Reshaping an antibody against a PadR family regulator

The target is a PadR family transcriptional regulator from a Candidatus Bathyarchaeota archaeon. Its sequence is: MKPELKPTVQERSLKAFLDLAILCALTDHPMTGYEINRLFLKKHRIFIGPSTIYSKLTSMERKGWIECIRNKAGRVYGLTEKGRKIAAKMADITREIQGFIRIMLKCRD

The antibody Fv is modelled against a site made of strands, helices and connecting loops. Its starting sequence is: VH: EVQLVESGGGLVQPGGSLRLSCAASGFTFDDYYYHWVRQAPGKGLEWVGLIRTDTGQTIYDPKFQDRATISADNSKNTAYLQMNSLRAEDTAVYYCARGDATLMLYWGQGTLVTVSS VL: DIQMTQSPSSLSASVGDRVTITCRASRDIYNRLNWYQQKPGKAPKVLIYYANRLEEGVPSRFSGSGSGTDYTLTISSLQPEDFATYYCLQNDYSPQTFGQGTKVEIK

Backbone model:
């Protein structure tokens, strides 16, 4: 992959699978939305806007994948039991995503 | 199946201490939150605090924080509530509950603590 | 601390009646509210979590609604086994706090 396409693909991919990336980030410990964004910047060199992060966190909470506890440190998000079960299947989910992407982006030989 | 059994209640004098146990069976003890909730006779429910057993992280209602300690022993599948400096108003049935931090799904039957001279 | 005020404190109703119990938080709790049922001599049991989600195994006659500071538990057709005290619980801000309870008596 040429260097000028790589940053675009990585950013688009992180945004497309942001809910799954957030699940993975939360497997180690609970985090604030700010901490999640800092993790993506550190690990992937990709900045996700705060409104995008919090919108995704809200939708994930509505799905029951994560829960929020508020204290003096702010809004701290962690996995629910449902979220942990989804995260445990991430290898299978990744394989399904890779398989579909290969089909969807297959150009004629 | 999930079962929680509290024990360690009984009669205690004012100023005394007590350690309550919550023995868990029928599931993996780790990866869950355990809450302590109490109910004075004829009164409503009162949240005391919680522990996340895989990390040991605890959260308390501040009114108990200087005299309550919540802990867990993962090898025994047991959560604990240590209460010190007991007073008459601490007389209650003490429940443990398991779930997520925001969902108390499985409850024990409770253990009665009576603080009286 | 977030104060939770339930109303009514108690009510009597007939089998088949629609029963409504309300809970008001002292500030916004963003749907982070559960409803618990407690029968005499027994531990509480969760009915509804995250304001409007029915826990598995709970009869569909129970439903939750509301947002912001005002939340409602509805029993669409009261049954004899619904005699109990009902509590709301907010879990948006620590410490988690219960409402004072609503006792439902069957006529």
């Amino acid at each position: 992959m040429k260097p000028e396409l790589k940053p675009t693909v990585q950013e688009r991919s992180l945004k497309a699978f942001l809910d799954l990336a957030i699940l993975c980030a939360l497997t180690d410990h609970p985090m604030t939305g700010y901490e999640i964004n800092r993790l993506f910047l550190k690990k992937h060199r990709i900045f996700i806007g705060p409104s995008t992060i919090y919108s995704k966190l809200t939708s994930m909470e509505r799905k029951g994948w994560i829960e929020c506890i508020r204290n003096k440190a702010g809004r701290v998000y962690g996995l629910t039991e449902k979220g942990r079960k989804i995260a445990a299947k991430m290898a299978d989910i990744t394989r399904e995503i890779q398989g579909f992407i290969r089909i969807m982006l297959k150009c004629r030989d | 199946e999930v079962q929680l059994v509290e024990s360690g209640g009984g009669l205690v004098q004012p100023g005394g201490s007590l350690r309550l146990s919550c023995a868990a069976s029928g599931f993996t003890f780790d990866d869950y939150y355990y809450h302590w909730v109490r109910q004075a006779p004829g009164k409503g429910l009162e949240w005391v605090g919680l522990i996340r057993t895989d990390t040991g992280q605890t959260i308390y209602d501040p009114k108990f924080q200087d005299r309550a300690t919540i802990s867990a022993d993962n090898s025994k599948n047991t959560a604990y509530l240590q209460m010190n400096s007991l007073r008459a108003e601490d007389t209650a049935v003490y429940y443990c509950a398991r779930g997520d931090a925001t969902l108390m799904l499985y409850w024990g039957q409770g253990t009665l603590v009576t603080v009286s001279s | 601390d977030i104060q939770m005020t339930q109303s009514p404190s108690s009510l009597s109703a007939s089998v088949g009646d629609r029963v409504t119990i309300t809970c008001r938080a002292s500030r916004d709790i963003y749907n982070r509210l559960n409803w618990y049922q407690q029968k005499p001599g027994k531990a509480p049991k969760v009915l509804i979590y995250y304001a409007n989600r029915l826990e598995e195994g709970v009869p569909s006659r129970f439903s939750g609604s509301g947002s912001g500071t005002d939340y409602t538990l509805t029993i669409s057709s009261l049954q004899p086994e619904d005699f109990a005290t009902y509590y709301c619980l907010q879990n948006d801000y620590s410490p988690q706090t219960f409402g004072q309870g609503t006792k439902v008596e069957i006529k």

The site includes a strand from E67 to R70, with E61, R62 and R75 facing the light chain, and D28 to P30, T80, E81 and R84 facing the heavy chain. Target residues have no prefix, while antibody residues carry H: or L: and are numbered sequentially along each chain. All structures and binding outcomes here are computational predictions, not measurements, and would need confirming by experiment. Each mutant is compared with the parent sequence, the best design so far.

The first mutant combines H:D100→K with L:Y50→E and ranks far lower. In the parent, H:D100 in CDR-H3 hydrogen bonds to the E81 backbone and forms a salt bridge with R84, while L:Y50 in CDR-L2 rests against E61 and R62. The mutant cannot be placed reliably. Lysine near R84 and glutamate near E61 could each be repelled.

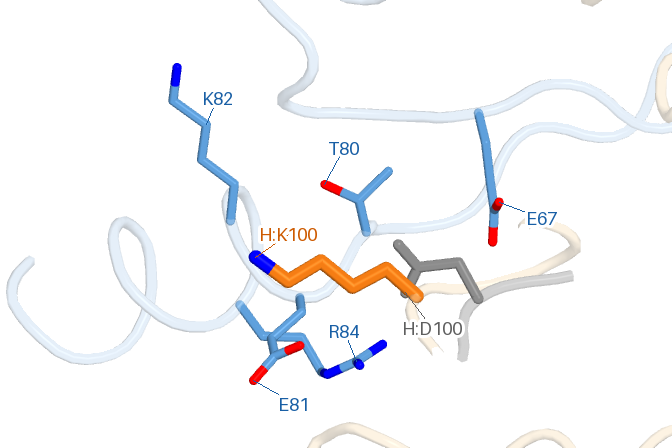
H:D100→K near E67, E81 and R84, with the old side chain gray, the new one orange and target residues blue. Throughout, dashed lines are the polar contacts of just the one model drawn; the description keeps to bonds found in a majority of the models.

With L:N91→T in CDR-L3, predicted binding is improved. Asparagine only grazes C68, and threonine grazes both C68 and I69, while H:A101 loses its packing against I69. These small changes do not explain the gain. The mutant becomes the parent sequence.

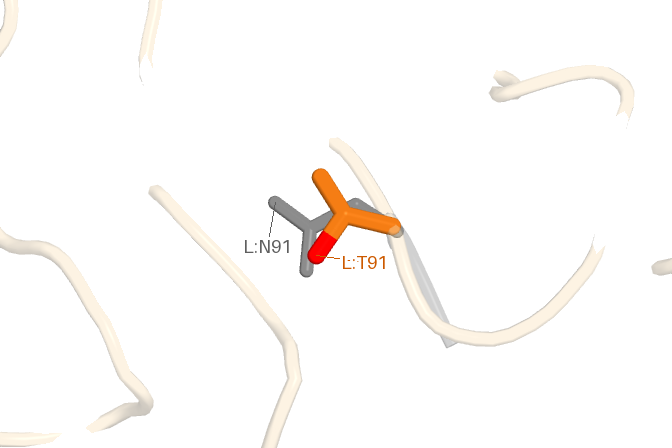
The L:N91→T swap in close-up.

Together, H:L103→P, L:E55→A and L:D92→N are strongly disfavored by the calculation. Of the old residues, only L:D92 in CDR-L3 steadily engages the target, holding R70 through a backbone hydrogen bond, packing and a salt bridge. No dependable complex emerges. Losing that charge may matter, but proline could also distort CDR-H3.

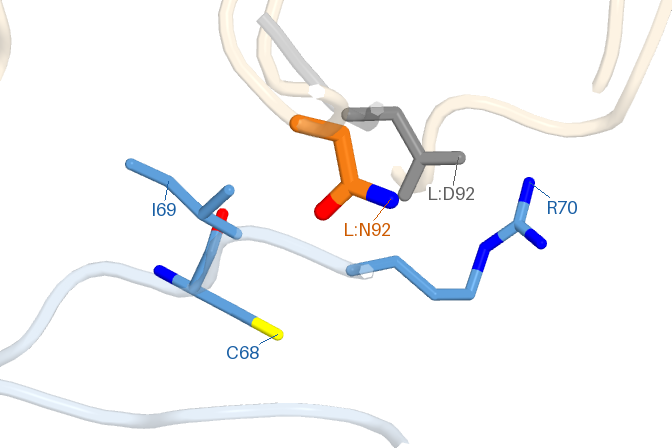
L:D92→N beside C68, I69 and R70.

A mutant carrying H:T55→Y, H:Q57→I and L:N31→Y is predicted to bind better. None of the old side chains has a lasting target contact. Now, in CDR-H2, H:Y55 lies against D28, H29 and P30, and H:I57 also meets P30, while L:Y31 in CDR-L1 brushes R62. Aromatic and aliphatic groups suit a proline ring, so this new patch plausibly outweighs the loss of the H:D100 salt bridge to R84 and of L:R53 packing against K63. No swap is tested alone, and all three are carried forward.

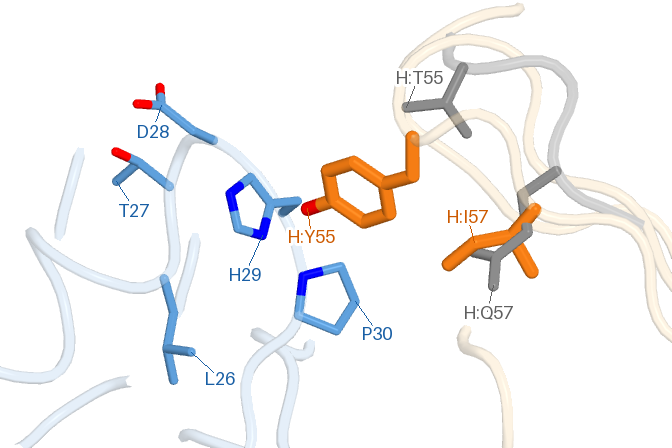
H:T55→Y and H:Q57→I beside D28, H29 and P30.

With H:Y55→G, H:D100→L and L:Y30→M, predicted affinity is much lower. Glycine removes the ring covering D28 to P30, and leucine cannot make aspartate's hydrogen bond to the E81 backbone. L:Y30 in CDR-L1 only skims R70, so the heavy chain swaps are the likelier causes, although the mutant's position is too uncertain to check.

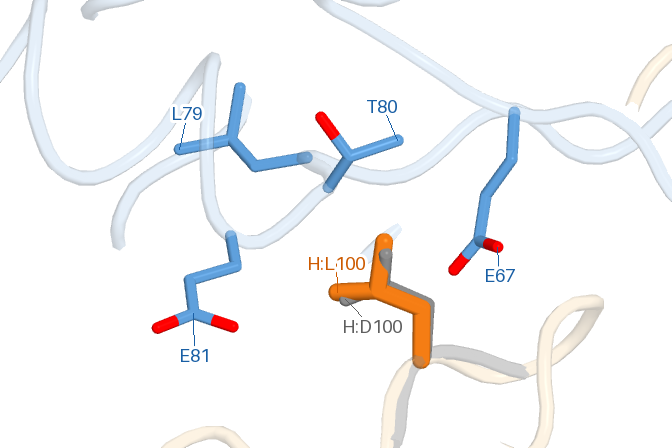
H:D100→L among E67, T80 and E81.

The pair L:R53→S and L:D92→S reduces predicted binding. L:R53 in CDR-L2 lies along R62 and hydrogen bonds to the backbones of E61 and R62, whereas serine keeps just the bond to R62. L:S92 gives up the hold on R70 for a faint contact with N71. The antibody shifts, and H:Y55 loses D28 and H29. Serine seems a poor substitute at one or both positions.

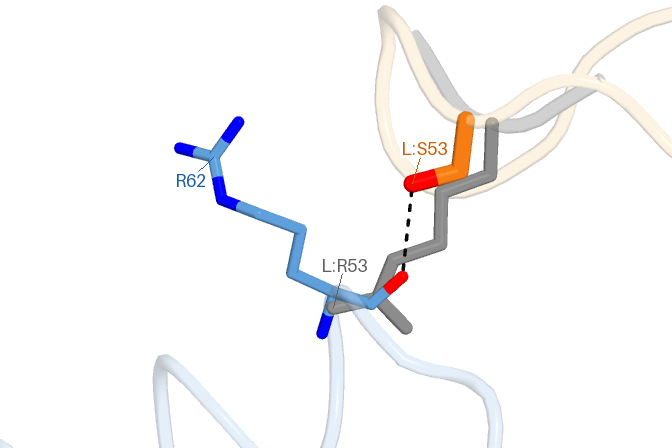
L:R53→S next to R62.

After H:I59→T, H:D100→E and L:Y93→E, predicted binding is essentially unchanged. H:59 makes no steady contact either way. H:E100 preserves the packing against T80 and the bond to the E81 backbone, suggesting that either acid can serve, though it nears the charge of E81. In CDR-L3, L:E93 keeps tyrosine's contact with R70 but not N71. The parent sequence is retained.

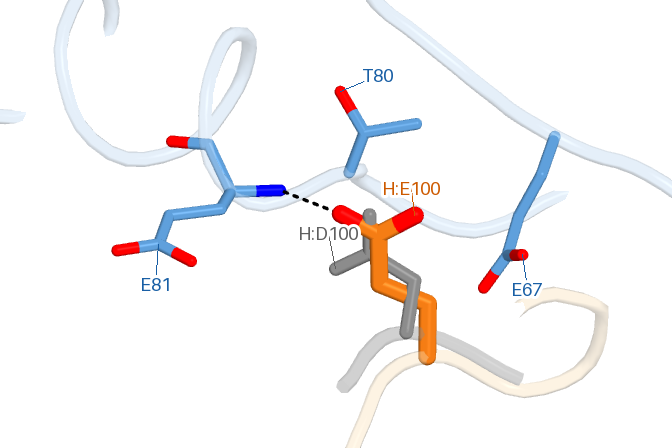
H:D100→E with E67, T80 and E81.

The combination of H:Y55→T, H:I57→E and L:Y31→N is heavily disfavored by the calculation. It removes the side chains covering D28 to P30 and yields no trustworthy placement. Two swaps restore starting residues, so this mutant differs from an earlier parent only in having glutamate instead of glutamine at H:57. An acid therefore seems unwelcome there, perhaps because D28 is nearby.

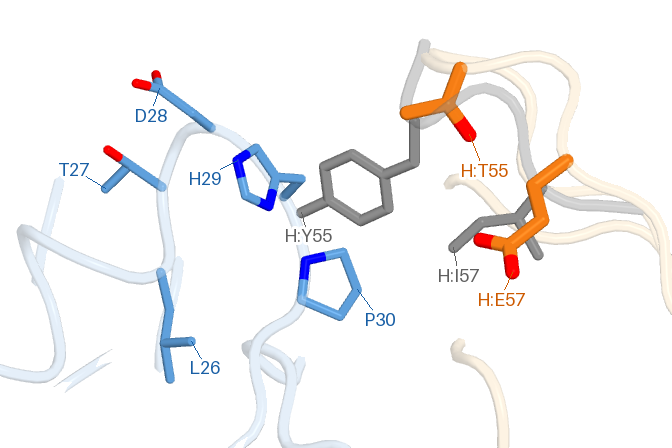
H:Y55→T and H:I57→E alongside D28, H29 and P30.

On its own, H:D100→H ranks far below the parent sequence. Aspartate touches T80 and bonds to the E81 backbone, while the histidine mutant has no well-defined complex. This isolates H:100 as a sensitive position. Since glutamate is tolerated and the lysine and leucine mutants are not, a carboxylate accepting a backbone hydrogen bond appears important, despite the neighboring E67.

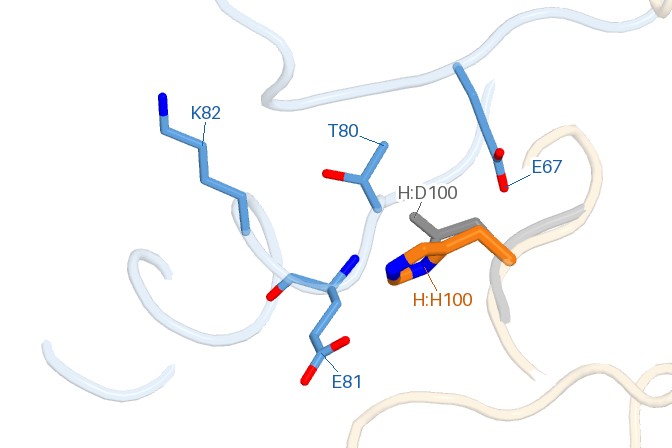
H:D100→H near E67, T80, E81 and K82.

The single swap L:D92→I sharply lowers predicted affinity. Isoleucine keeps the backbone hydrogen bond to R70 and packs along C68, I69 and R70, but cannot form the salt bridge. The antibody moves, and H:Y32 loses its hydrogen bond to E81. Added nonpolar contact apparently cannot replace the charge, consistent with the asparagine and serine mutants.

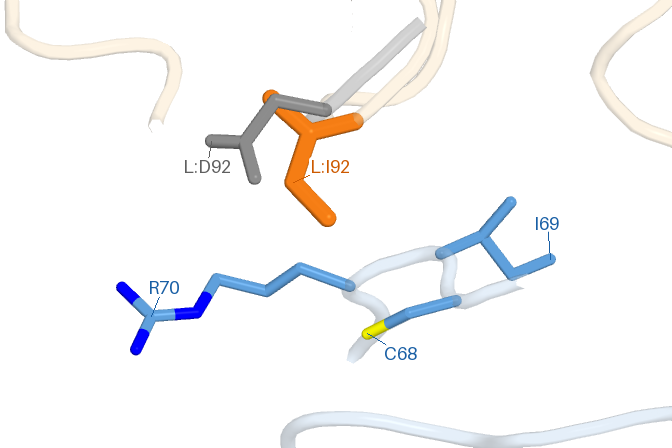
L:D92→I against C68, I69 and R70.

With H:R98→W, L:Y30→I and L:Y31→R, the antibody is predicted to bind much worse. H:R98 in CDR-H3 forms a salt bridge with E81, whereas the tyrosines only brush R70 and R62. The new contacts cannot be assigned. Removing the bridge or placing arginine near R62 could each contribute.

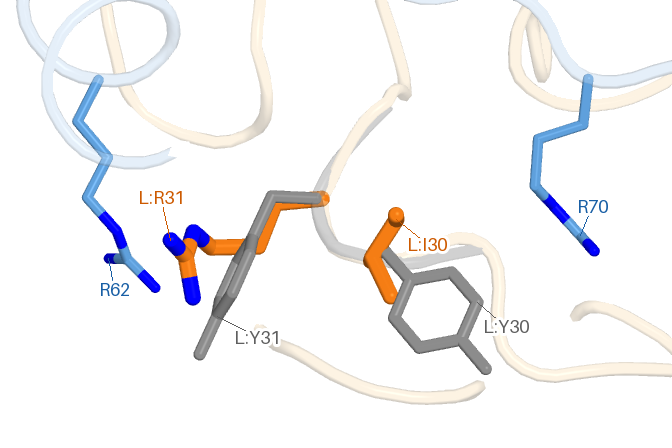
L:Y30→I and L:Y31→R with R62 and R70.

The mutant with L:Y30→S and L:Y93→E ranks higher. Serine drops the faint R70 contact, and glutamate only skims I69 and R70 where tyrosine lay against R70 and N71. Around them, L:D92 moves its salt bridge from R70 to R75, L:R32 sits near R75 instead of R70, and L:Q96 gains packing against I69. Extra negative charge may suit this arginine-rich patch, but L:Y93→E also appears in the earlier neutral mutant, so it cannot take sole credit. Both swaps enter the parent sequence.

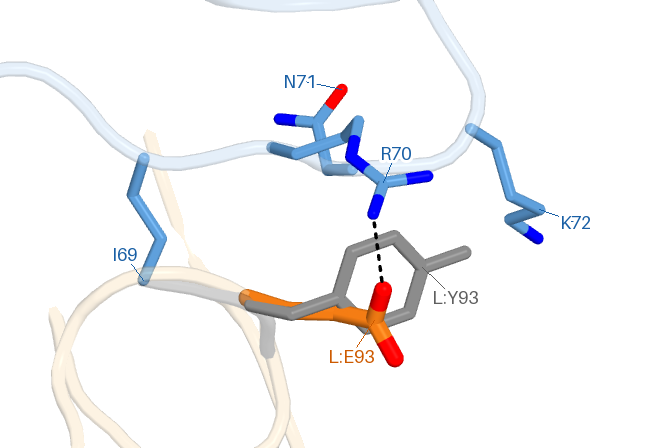
L:Y93→E near I69, R70 and N71.

Reversing a CDR-H2 charge with H:R52→E greatly reduces predicted binding. The arginine sits near R84, so an acid might look attractive, yet the mutant finds no reliable fit. The contacts do not explain this result.

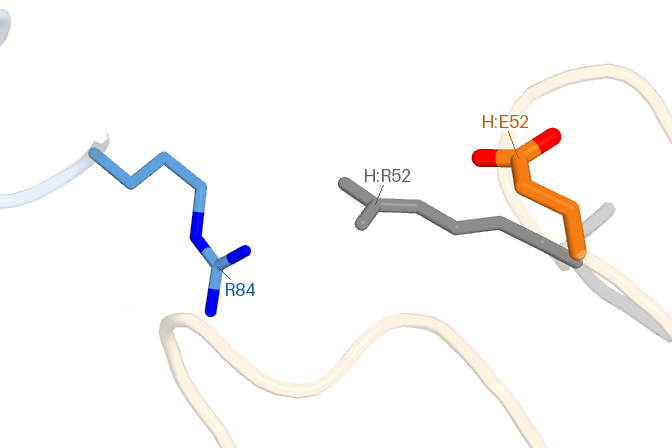
H:R52→E beside R84.

Combining H:R98→L, H:T102→N and L:T91→S gives a far lower rank. The swaps remove the E81 salt bridge, replace a CDR-H3 threonine that hydrogen bonds to E67 through backbone and side chain, and trim a residue grazing C68 and I69. Without a credible complex or single swaps, their effects cannot be separated.

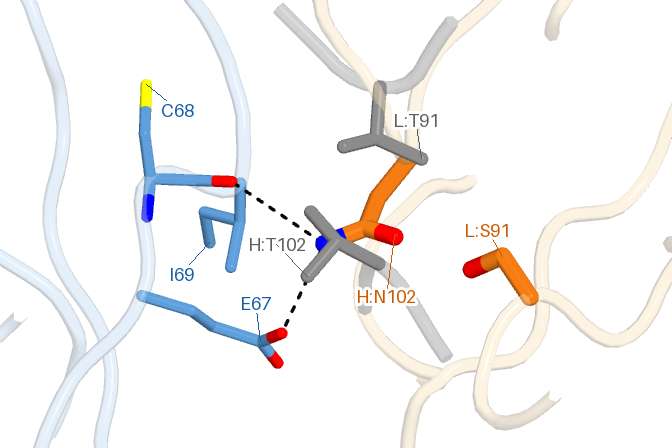
H:T102→N and L:T91→S along E67, C68 and I69.

H:Y32→F with L:E93→D is predicted to bind far worse. H:Y32 in CDR-H1 presses against E81 and hydrogen bonds to it, while phenylalanine, lacking the hydroxyl, scarcely reaches E81 and R84. The shorter L:D93 still skims R70 but no longer I69. Elsewhere, L:S94 loses its backbone bond to R70 and the CDR-H2 packing thins. Either conservative swap could be responsible, and neither is kept.

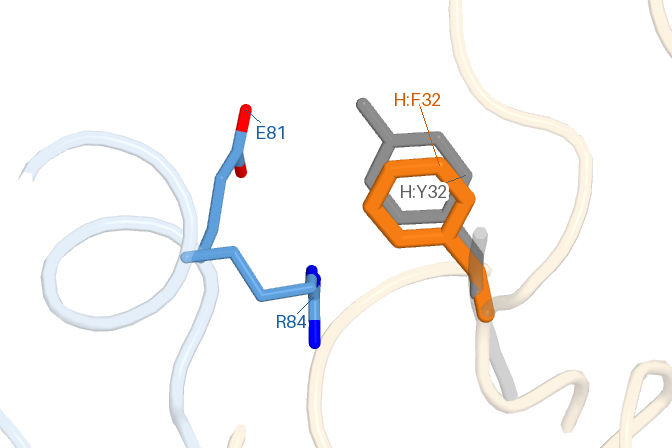
H:Y32→F next to E81 and R84.

The best design carries H:T55→Y, H:Q57→I, L:Y30→S, L:N31→Y, L:N91→T and L:Y93→E. It ranks far higher than the start, and its interface is modelled with confidence. Its sequence is: VH: EVQLVESGGGLVQPGGSLRLSCAASGFTFDDYYYHWVRQAPGKGLEWVGLIRTDYGITIYDPKFQDRATISADNSKNTAYLQMNSLRAEDTAVYYCARGDATLMLYWGQGTLVTVSS VL: DIQMTQSPSSLSASVGDRVTITCRASRDISYRLNWYQQKPGKAPKVLIYYANRLEEGVPSRFSGSGSGTDYTLTISSLQPEDFATYYCLQTDESPQTFGQGTKVEIK

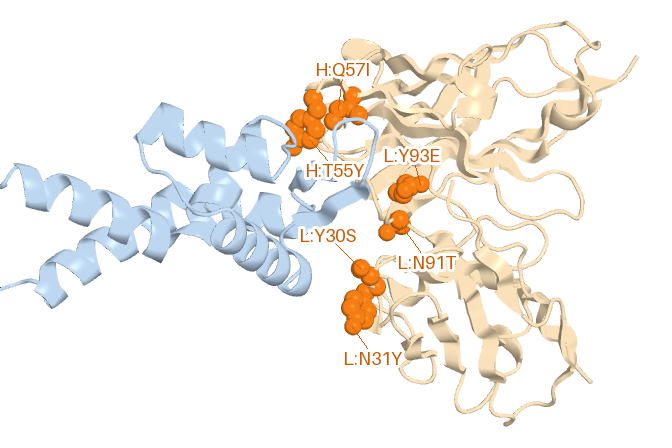
The whole final complex, with the target pale blue, the antibody pale orange and the changed side chains as orange spheres.

Against this target, the predictions favor a polar core with added packing at its edge. The strand is held by hydrogen bonds from H:A101 and H:T102 to E67 and from the L:D92 and L:S94 backbones to R70. The clearest preferences are an acid at H:100 for the E81 backbone, aspartate at L:92 for R70 or R75, and arginine over glutamate at H:52. Combined swaps also support aromatic and aliphatic side chains at H:55 and H:57 around P30, tyrosine at H:32 and arginine at H:98 for E81, L:Y50 and L:R53 for E61 and R62, and a small L:30 paired with glutamate at L:93. The predictions argue against removing the key acids, putting an acid at H:57, trading a salt bridge for nonpolar bulk, or reversing a charge merely because a like charge lies nearby.